Substitutions in a minibinder against a Methanocella DUF2124 protein

The target is a DUF2124 domain-containing protein from Methanocella, with this sequence: MYKVVETTKGLSPLLKTFKAQMAALGMQRAHKIVFLGSAGTCVPFIELFAYTIRNDHVEMFLVPDAILEETRSVWHVPGIGMQAGGAADPHGADFVIVLGGLSMPGSKVDAAGTAERIKAILKPGGKVMGICFMSMFEKAGWYGKVPFDVVIDANIDPIQVQKFEP

The binder has 86 residues and starts as: GYDRWFVEVLSFFIWQFLMMQGYPNAQEIVDAARGKIEKFGKKYVKSTEEAVDLTDKAMDKVMDYVRKNGAEKLADVMDDLLAQIQ

A model of the two together, with the target as the first chain:
């Protein structure tokens, strides 16, 4: 069952919340962080979230439309921001972060397909975070199908942190 | 750059807010305001930190305006709202 454990408002607190939740889930140096999101709509937000942890010495990757073969590295380029780099391998992830754009109508993947891809790339003991807008994961019925440990539901007012309670 | 990031994220948050407030024409309103948002972003947004700060401040002004006045004239007043946060 998912319960609201934090409520906030605004983009700056959303970013602080993301960073705090990654820390609370045990993010450490050299961890592998894999973002899954739609190629068009999620990329600016993935870049923003990746920016918040740019100095935590983690390896970051982007998987557009959850197509594992299209995985790219992500790194900070001063003066430009977070950028997608060359082709990379998403397997062995310590964290998989799923953006809500994947749950929208017209997406190339459904909840079952997303869960399969997470299972394929996540380390034993790895964590899964969802980040969505307008309650998209709940509305799309992804709760109970995708194994989220934490979901950040960002409606700008309010932004909610929801935690799975067994 | 940073100004393009600002434009995309602010436009999305305005759209999201208008949809949640029940405006089925949210995209039309955002499209009408987009040029003003772009002009502001190019002039004032020079870093990621500025982009985040100005997005928050712009959203506060937009939400306050729409809650008091509705969204019909939002695009018309966008320059005035953005002028209040620079």
């Amino acid at each position: 069952m998912y319960k609201v454990v934090e409520t906030t408002k605004g983009l700056s607190p959303l970013l602080k919340t993301f960073k705090a939740q990654m820390a609370a889930l045990g993010m450490q140096r050299a961890h592998k962080i894999v973002f899954l999101g739609s190629a068009g709509t999620c990329v600016p937000f993935i870049e923003l979230f990746a920016y918040t942890i740019r100095n935590d010495h983690v390896e970051m990757f982007l998987v557009p439309d959850a197509i594992l073969e299209e995985t790219r590295s992500v790194w900070h380029v001063p003066g430009i921001g977070m950028q997608a780099g060359g082709a990379a391998d998403p397997h062995g992830a310590d964290f998989v972060i799923v953006l809500g754009g994947l749950s929208m109508p017209g997406s190339k993947v459904d909840a079952a397909g997303t869960a399969e891809r997470i299972k394929a790339i996540l380390k034993p003991g790895g964590k899964v975070m969802g980040i969505c807008f307008m309650s998209m994961f709940e509305k799309a019925g992804w709760y109970g199908k995708v194994p989220f440990d934490v979901v950040i539901d960002a409606n700008i007012d309010p932004i909610q942190v929801q935690k799975f309670e067994p | 750059g940073y100004d393009r990031w600002f434009v995309e994220v602010l436009s999305f948050f305005i759209w999201q807010f208008l949809m949640m407030q029940g405006y089925p024409n949210a995209q039309e309103i955002v499209d009408a305001a987009r040029g003003k948002i772009e002009k502001f972003g190019k002039k004032y947004v020079k870093s990621t930190e500025e982009a985040v700060d100005l997005t928050d401040k712009a959203m506060d002004k937009v939400m306050d305006y729409v809650r008091k006045n509705g969204a019909e004239k939002l695009a018309d007043v966008m320059d005035d709202l953005l002028a209040q946060i620079q």

The target's site comprises helical surfaces at L11–L15 and P44–Y51, a loop and strand around G79–M82, and loops bearing F133, M134, N155 and I156. Binder helices 1 and 3 face it. All structures and outcomes here are computed predictions, not laboratory measurements. Each mutant alters the best binder so far, called the working design, and is compared with it.

The first mutant is Y2->Q + D56->Y. Y2 lies against target G79 and I80, while D56 hydrogen-bonds to the target backbone at L11 and S12. When the pair is introduced, predicted binding declines sharply, and both substitutions are dropped. No reliable pose emerges. Aspartate suits the exposed amides at the start of a helix, so losing it is a plausible cause.

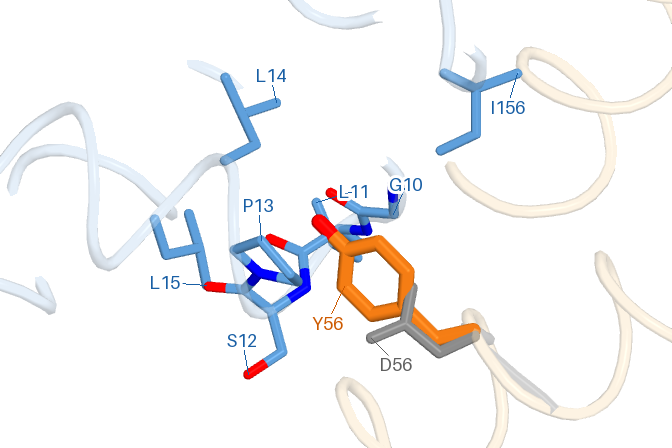
D56->Y overlaid on the earlier pose, with the old side chain gray, the new one orange and target residues, including L11 and S12, blue. In every panel, a dashed line is a polar contact in that particular model; the discussion ignores those that don't recur across predictions.

In M20->Q + K57->R, the original methionine touches target N155 and the lysine has no lasting partner. Carrying these substitutions, the binder is predicted to bind better, and it becomes the working design. Q20 only grazes target M134 and N155, and R57 remains unengaged, so the contacts do not explain the gain.

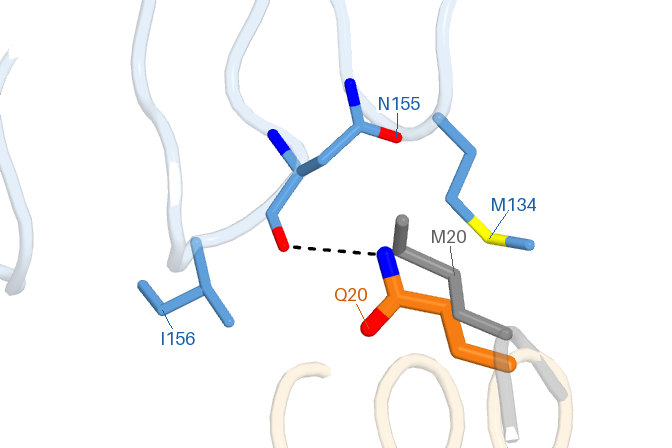
M20->Q beside target M134, N155 and I156.

W5->H + F13->Y exchanges aromatic residues in helix 1. W5 contacts target E47, L48 and G81, and F13 meets target L11, F45, F133 and I156. This mutant is expected to surpass the working design and replaces it. H5 preserves a hydrogen bond to E47 and reaches target P44. Y13 leaves I156, which binder F17 and M63 now cover. This repacking may help, though neither substitution can be credited alone.

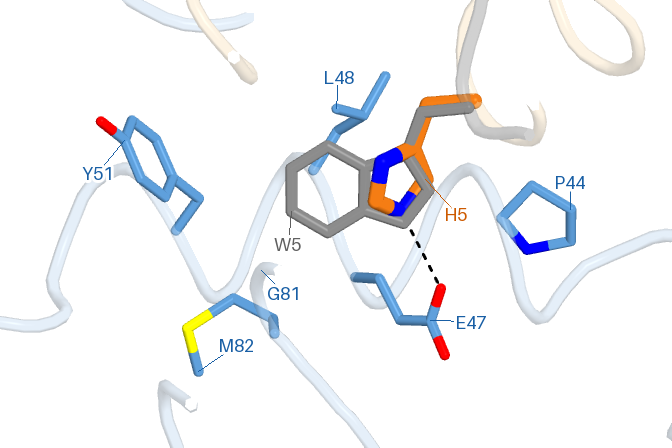
W5->H beside target P44, E47 and L48.

Next comes M19->R + T48->N, where M19 brushes target M134 and T48 rests on target Y51. The pair pushes predicted binding downward and is discarded. R19 finds no stable partner, while N48 still meets Y51. The more polar asparagine may suit that ring less well, or the added charge may be responsible.

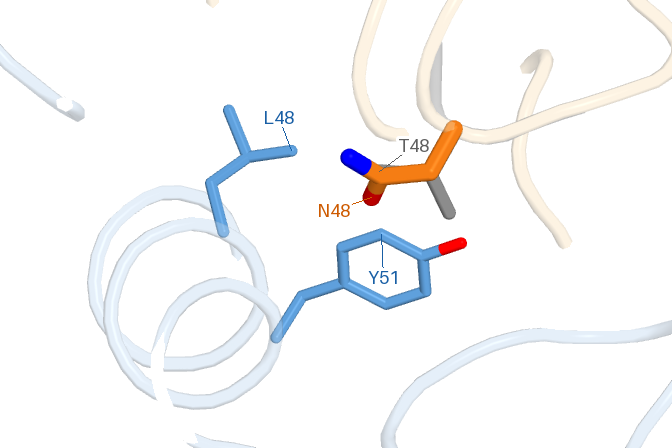
T48->N beside target L48 and Y51.

V9->I + F17->L alters a valine lying on target L11 and F45 and a phenylalanine lying on target I156. When both are introduced, modelled binding holds steady, and the working design stands. I9 additionally reaches target P44 and L48, and L17 retains I156. Both positions appear to tolerate another hydrophobic side chain.

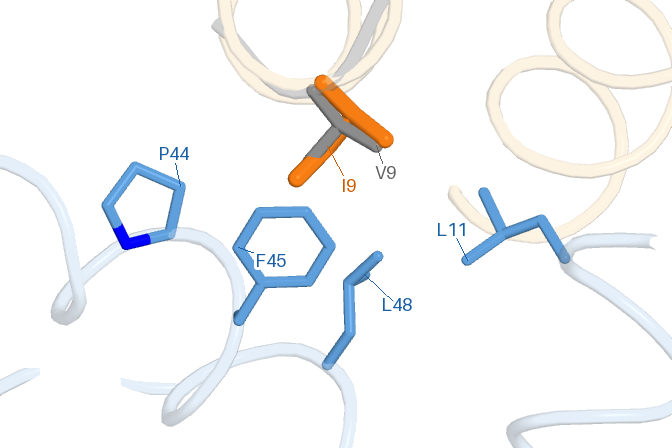
V9->I among target L11, P44, F45 and L48.

Before Q16->W + V52->Q, the glutamine touches target M134 and the valine sits against target L11, S12 and L15. With these substitutions, the binder is predicted to bind far worse, and neither is kept. It cannot be placed with confidence. Tryptophan may crowd the target loops, or glutamine may be too long and polar for the leucine patch.

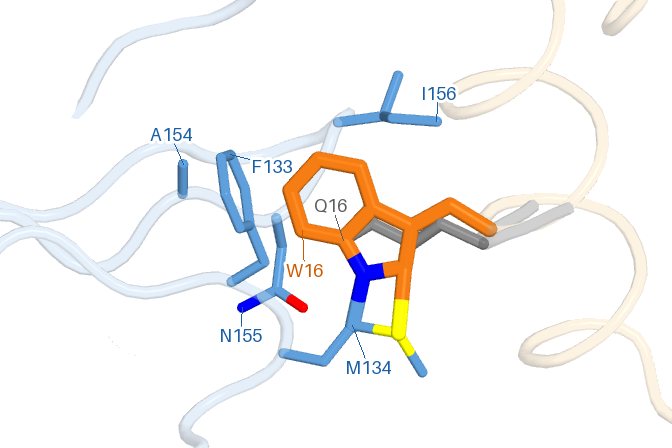
Q16->W near target F133, M134 and N155.

Y13->Q + W15->Y replaces the ring on target L11, F45 and F133 and the indole on target M134. Given these changes, the mutant is expected to fall short of the working design and is set aside. Q13 touches only target I156, and Y15 makes no consistent contact, suggesting that hydrophobic coverage is lost.

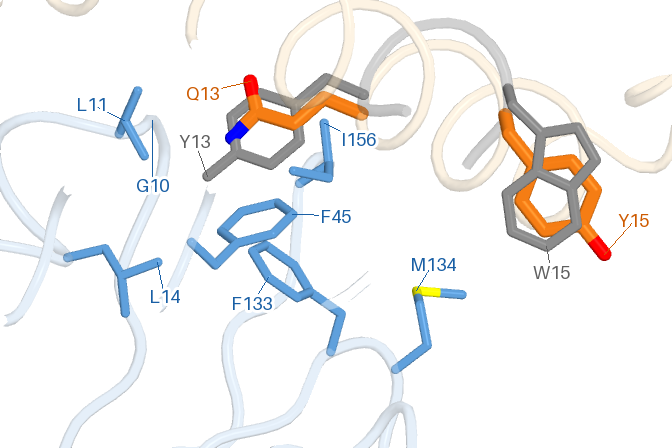
Y13->Q + W15->Y with target L11, F45, F133 and M134.

Q16->Y + V52->E returns to the residues facing target M134 and target L11, S12 and L15, respectively. The pair drives computed binding steeply downward and is not retained. Again there is no dependable pose. A bulky ring at 16 once more accompanies a polar residue at 52, so their effects cannot be separated.

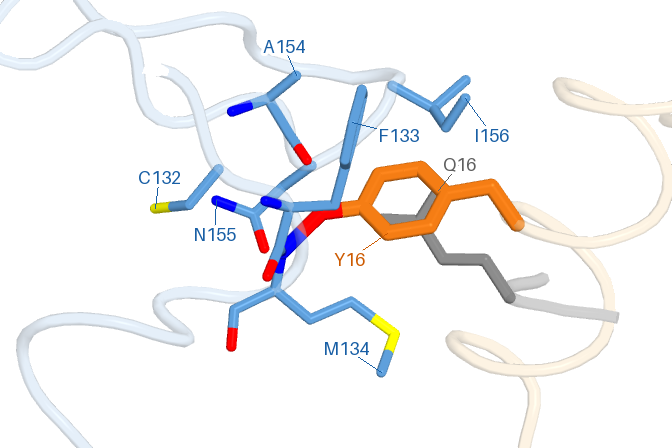
Q16->Y near target F133, M134 and N155.

In Y13->L + Q16->M, the outgoing residues cover target L11, F45 and F133, and target M134, respectively. When these substitutions are made, predicted binding stays about level, leaving the working design in place. L13 shifts to target I156, while M16 spans F133, M134 and I156. This may compensate for binder F17 and M63 losing touch with I156.

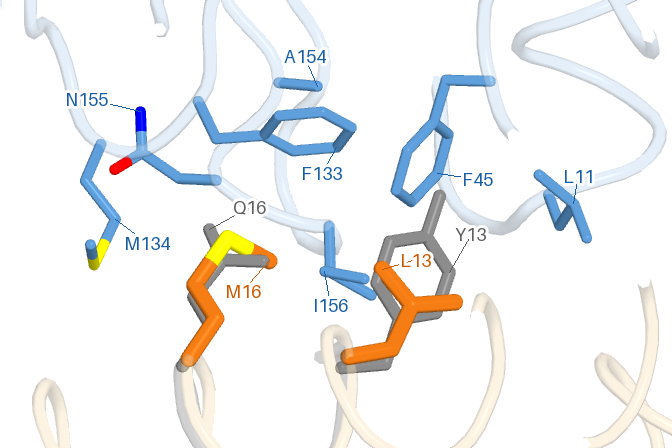
Y13->L + Q16->M with target F45, F133, M134 and I156.

F17->T + D56->F changes the ring on target I156 and the aspartate bonded to target L11 and S12. Carrying both, the binder is modelled as binding much worse, and they are rejected. No trustworthy pose is available. Phenylalanine cannot accept the backbone hydrogen bonds, which again points toward position 56, although T17 may contribute.

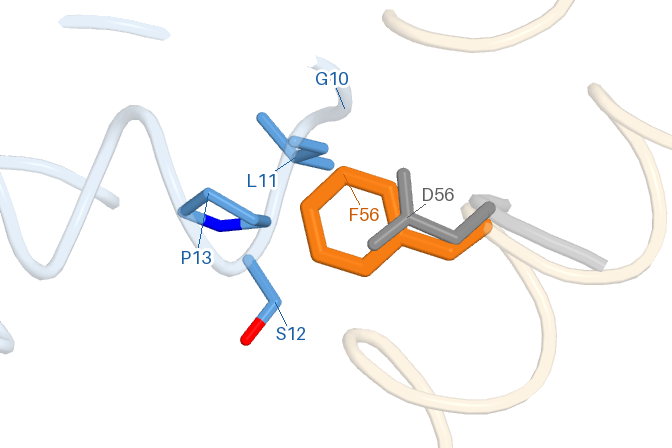
D56->F overlaid on the earlier pose, beside target G10, L11 and S12.

W15->M + T48->W alters the residues resting on target M134 and Y51, respectively. The mutant is expected to trail the working design and is dropped. W48 spreads over target L15, L48, Y51 and T52 and bonds to the L48 backbone. However, M15 disengages, and binder Q20 loses a hydrogen bond it had formed with target N155. Such losses may outweigh the broader footprint.

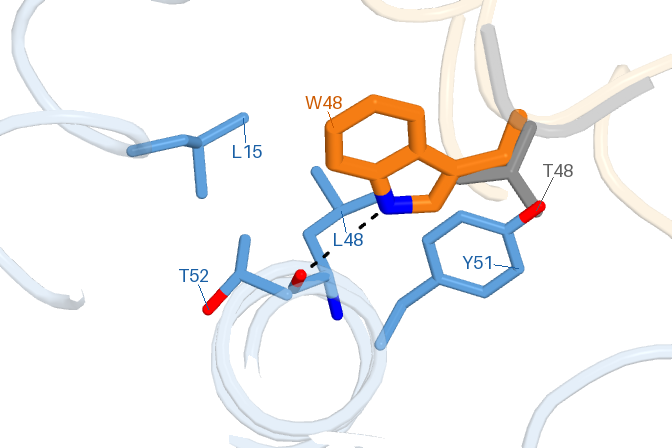
T48->W among target L15, L48, Y51 and T52.

Y13->L + G35->D involves the tyrosine on target L11, F45 and F133 and a helix 2 glycine outside the interface. The pair leaves predicted binding essentially unmoved and is not adopted. L13 meets target F133 and I156, and binder Q16 bonds to the backbone of target A154. Position 13 thus seems not to require a ring.

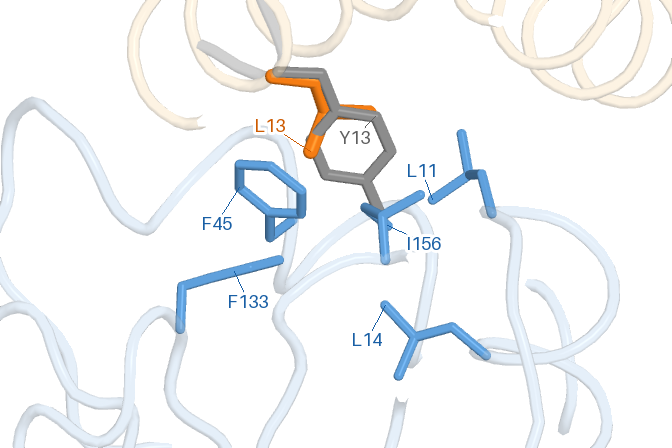
Y13->L with target L11, F45, F133 and I156.

In R4->K + H5->Q, the arginine forms a salt bridge with target E47, while the histidine hydrogen-bonds to E47 and touches target P44 and L48. When both are replaced, computed binding holds about steady, so R4 and H5 remain. K4 has no persistent contact and Q5 keeps only L48, suggesting that the E47 interactions contribute little here.

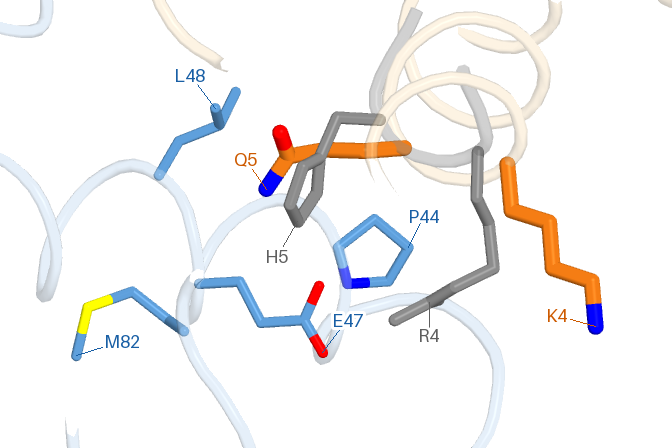
R4->K + H5->Q near target P44, E47 and L48.

E8->D + F12->E affects a glutamate against target P44 and a ring against target F45 and F133. With this pair, the binder is predicted to bind worse, and neither is carried forward. D8 still touches P44, but E12 loses F133. Placing a charge against aromatic surface is the likelier cost.

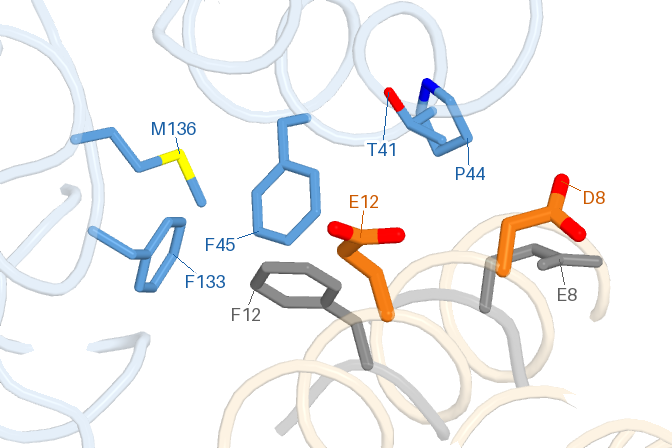
E8->D + F12->E with target P44, F45 and F133.

H5->Y + T48->I changes the histidine on target P44, E47 and L48 and the threonine on target Y51. Given these substitutions, the mutant is expected to outperform the working design and takes its place. Y5 keeps the E47 hydrogen bond and adds one to the backbone of target M82, while binder R4 gains backbone bonds to target I80 and M82. I48 stays on Y51. The new bonds, the less polar contact, or both may account for the gain.

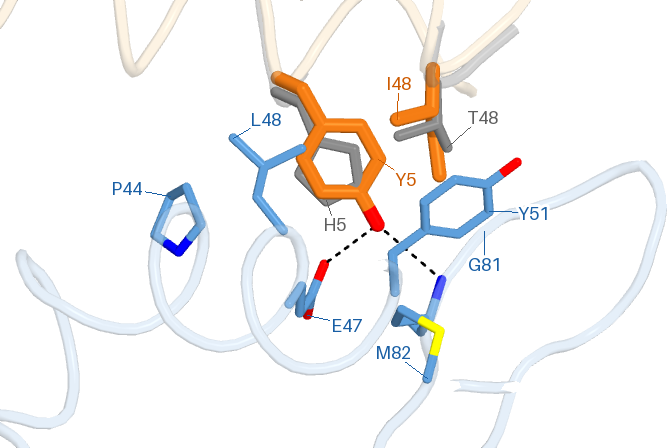
H5->Y + T48->I with target E47, L48, Y51 and M82.

F17->V + D56->T replaces the ring on target I156 and the carboxylate bonded to target L11 and S12. The pair sends predicted binding far downward and is discarded. V17 leaves I156, T56 merely skims its partners, and binder Y13 loses target L11 and F45. Even a small polar residue apparently fails to reproduce the aspartate's bonds, though the lost ring may also matter.

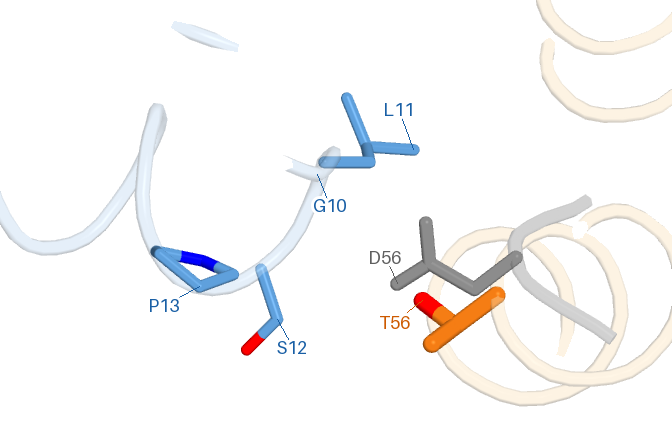
D56->T beside target G10, L11, S12 and P13.

In R4->A + F12->D, the arginine engages target E47, I80 and M82, and the phenylalanine lies on target F45 and F133. When these substitutions enter the working design, modelled binding falls sharply, and they are not kept. A4 makes no regular contact, and D12 retains only F45. An acid at 12 again looks unfavorable, perhaps compounded by losing the arginine's bonds.

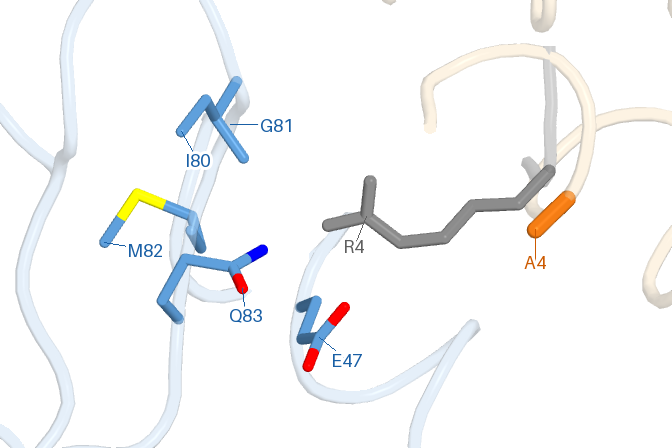
R4->A near target E47, I80 and M82.

The best design overall carries W5->Y + F13->Y + M20->Q + T48->I + K57->R. Its interface is confidently modelled, and it is predicted to bind far better than the start. Its sequence is: GYDRYFVEVLSFYIWQFLMQQGYPNAQEIVDAARGKIEKFGKKYVKSIEEAVDLTDRAMDKVMDYVRKNGAEKLADVMDDLLAQIQ

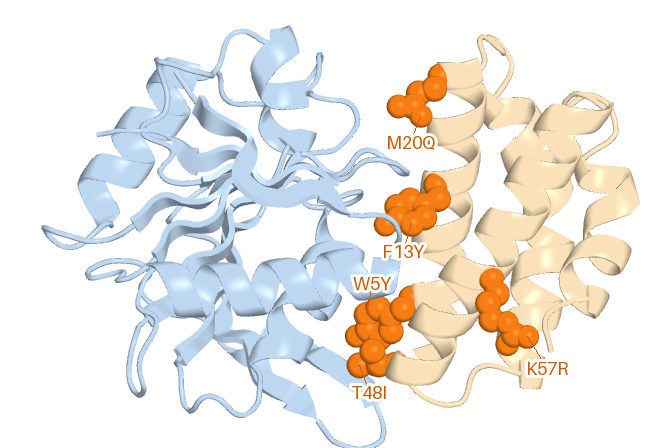
The final complex, with the target pale blue, the binder pale orange and side chains that differ from the start as orange spheres.

Because substitutions came in pairs, preferences at single positions remain inferences. On binder helix 3, the predictions favor aspartate at 56 for the backbone of target L11 and S12, compact valine at 52 for the leucine patch, and isoleucine at 48 against target Y51. On helix 1, they favor F12 and a hydrophobic or aromatic residue at 13 near target F45 and F133, W15 on target M134, and hydrophobic residues at 9 and 17. Binder Y2, R4 and Y5 supply backbone hydrogen bonds along target G79–M82, and binder Q20 bonds to target N155.

The predictions disfavor mutants that replace binder D56 or W15, put an acid at 12, or combine a large ring at 16 with a polar residue at 52. Added contacts alone do not ensure better predicted binding.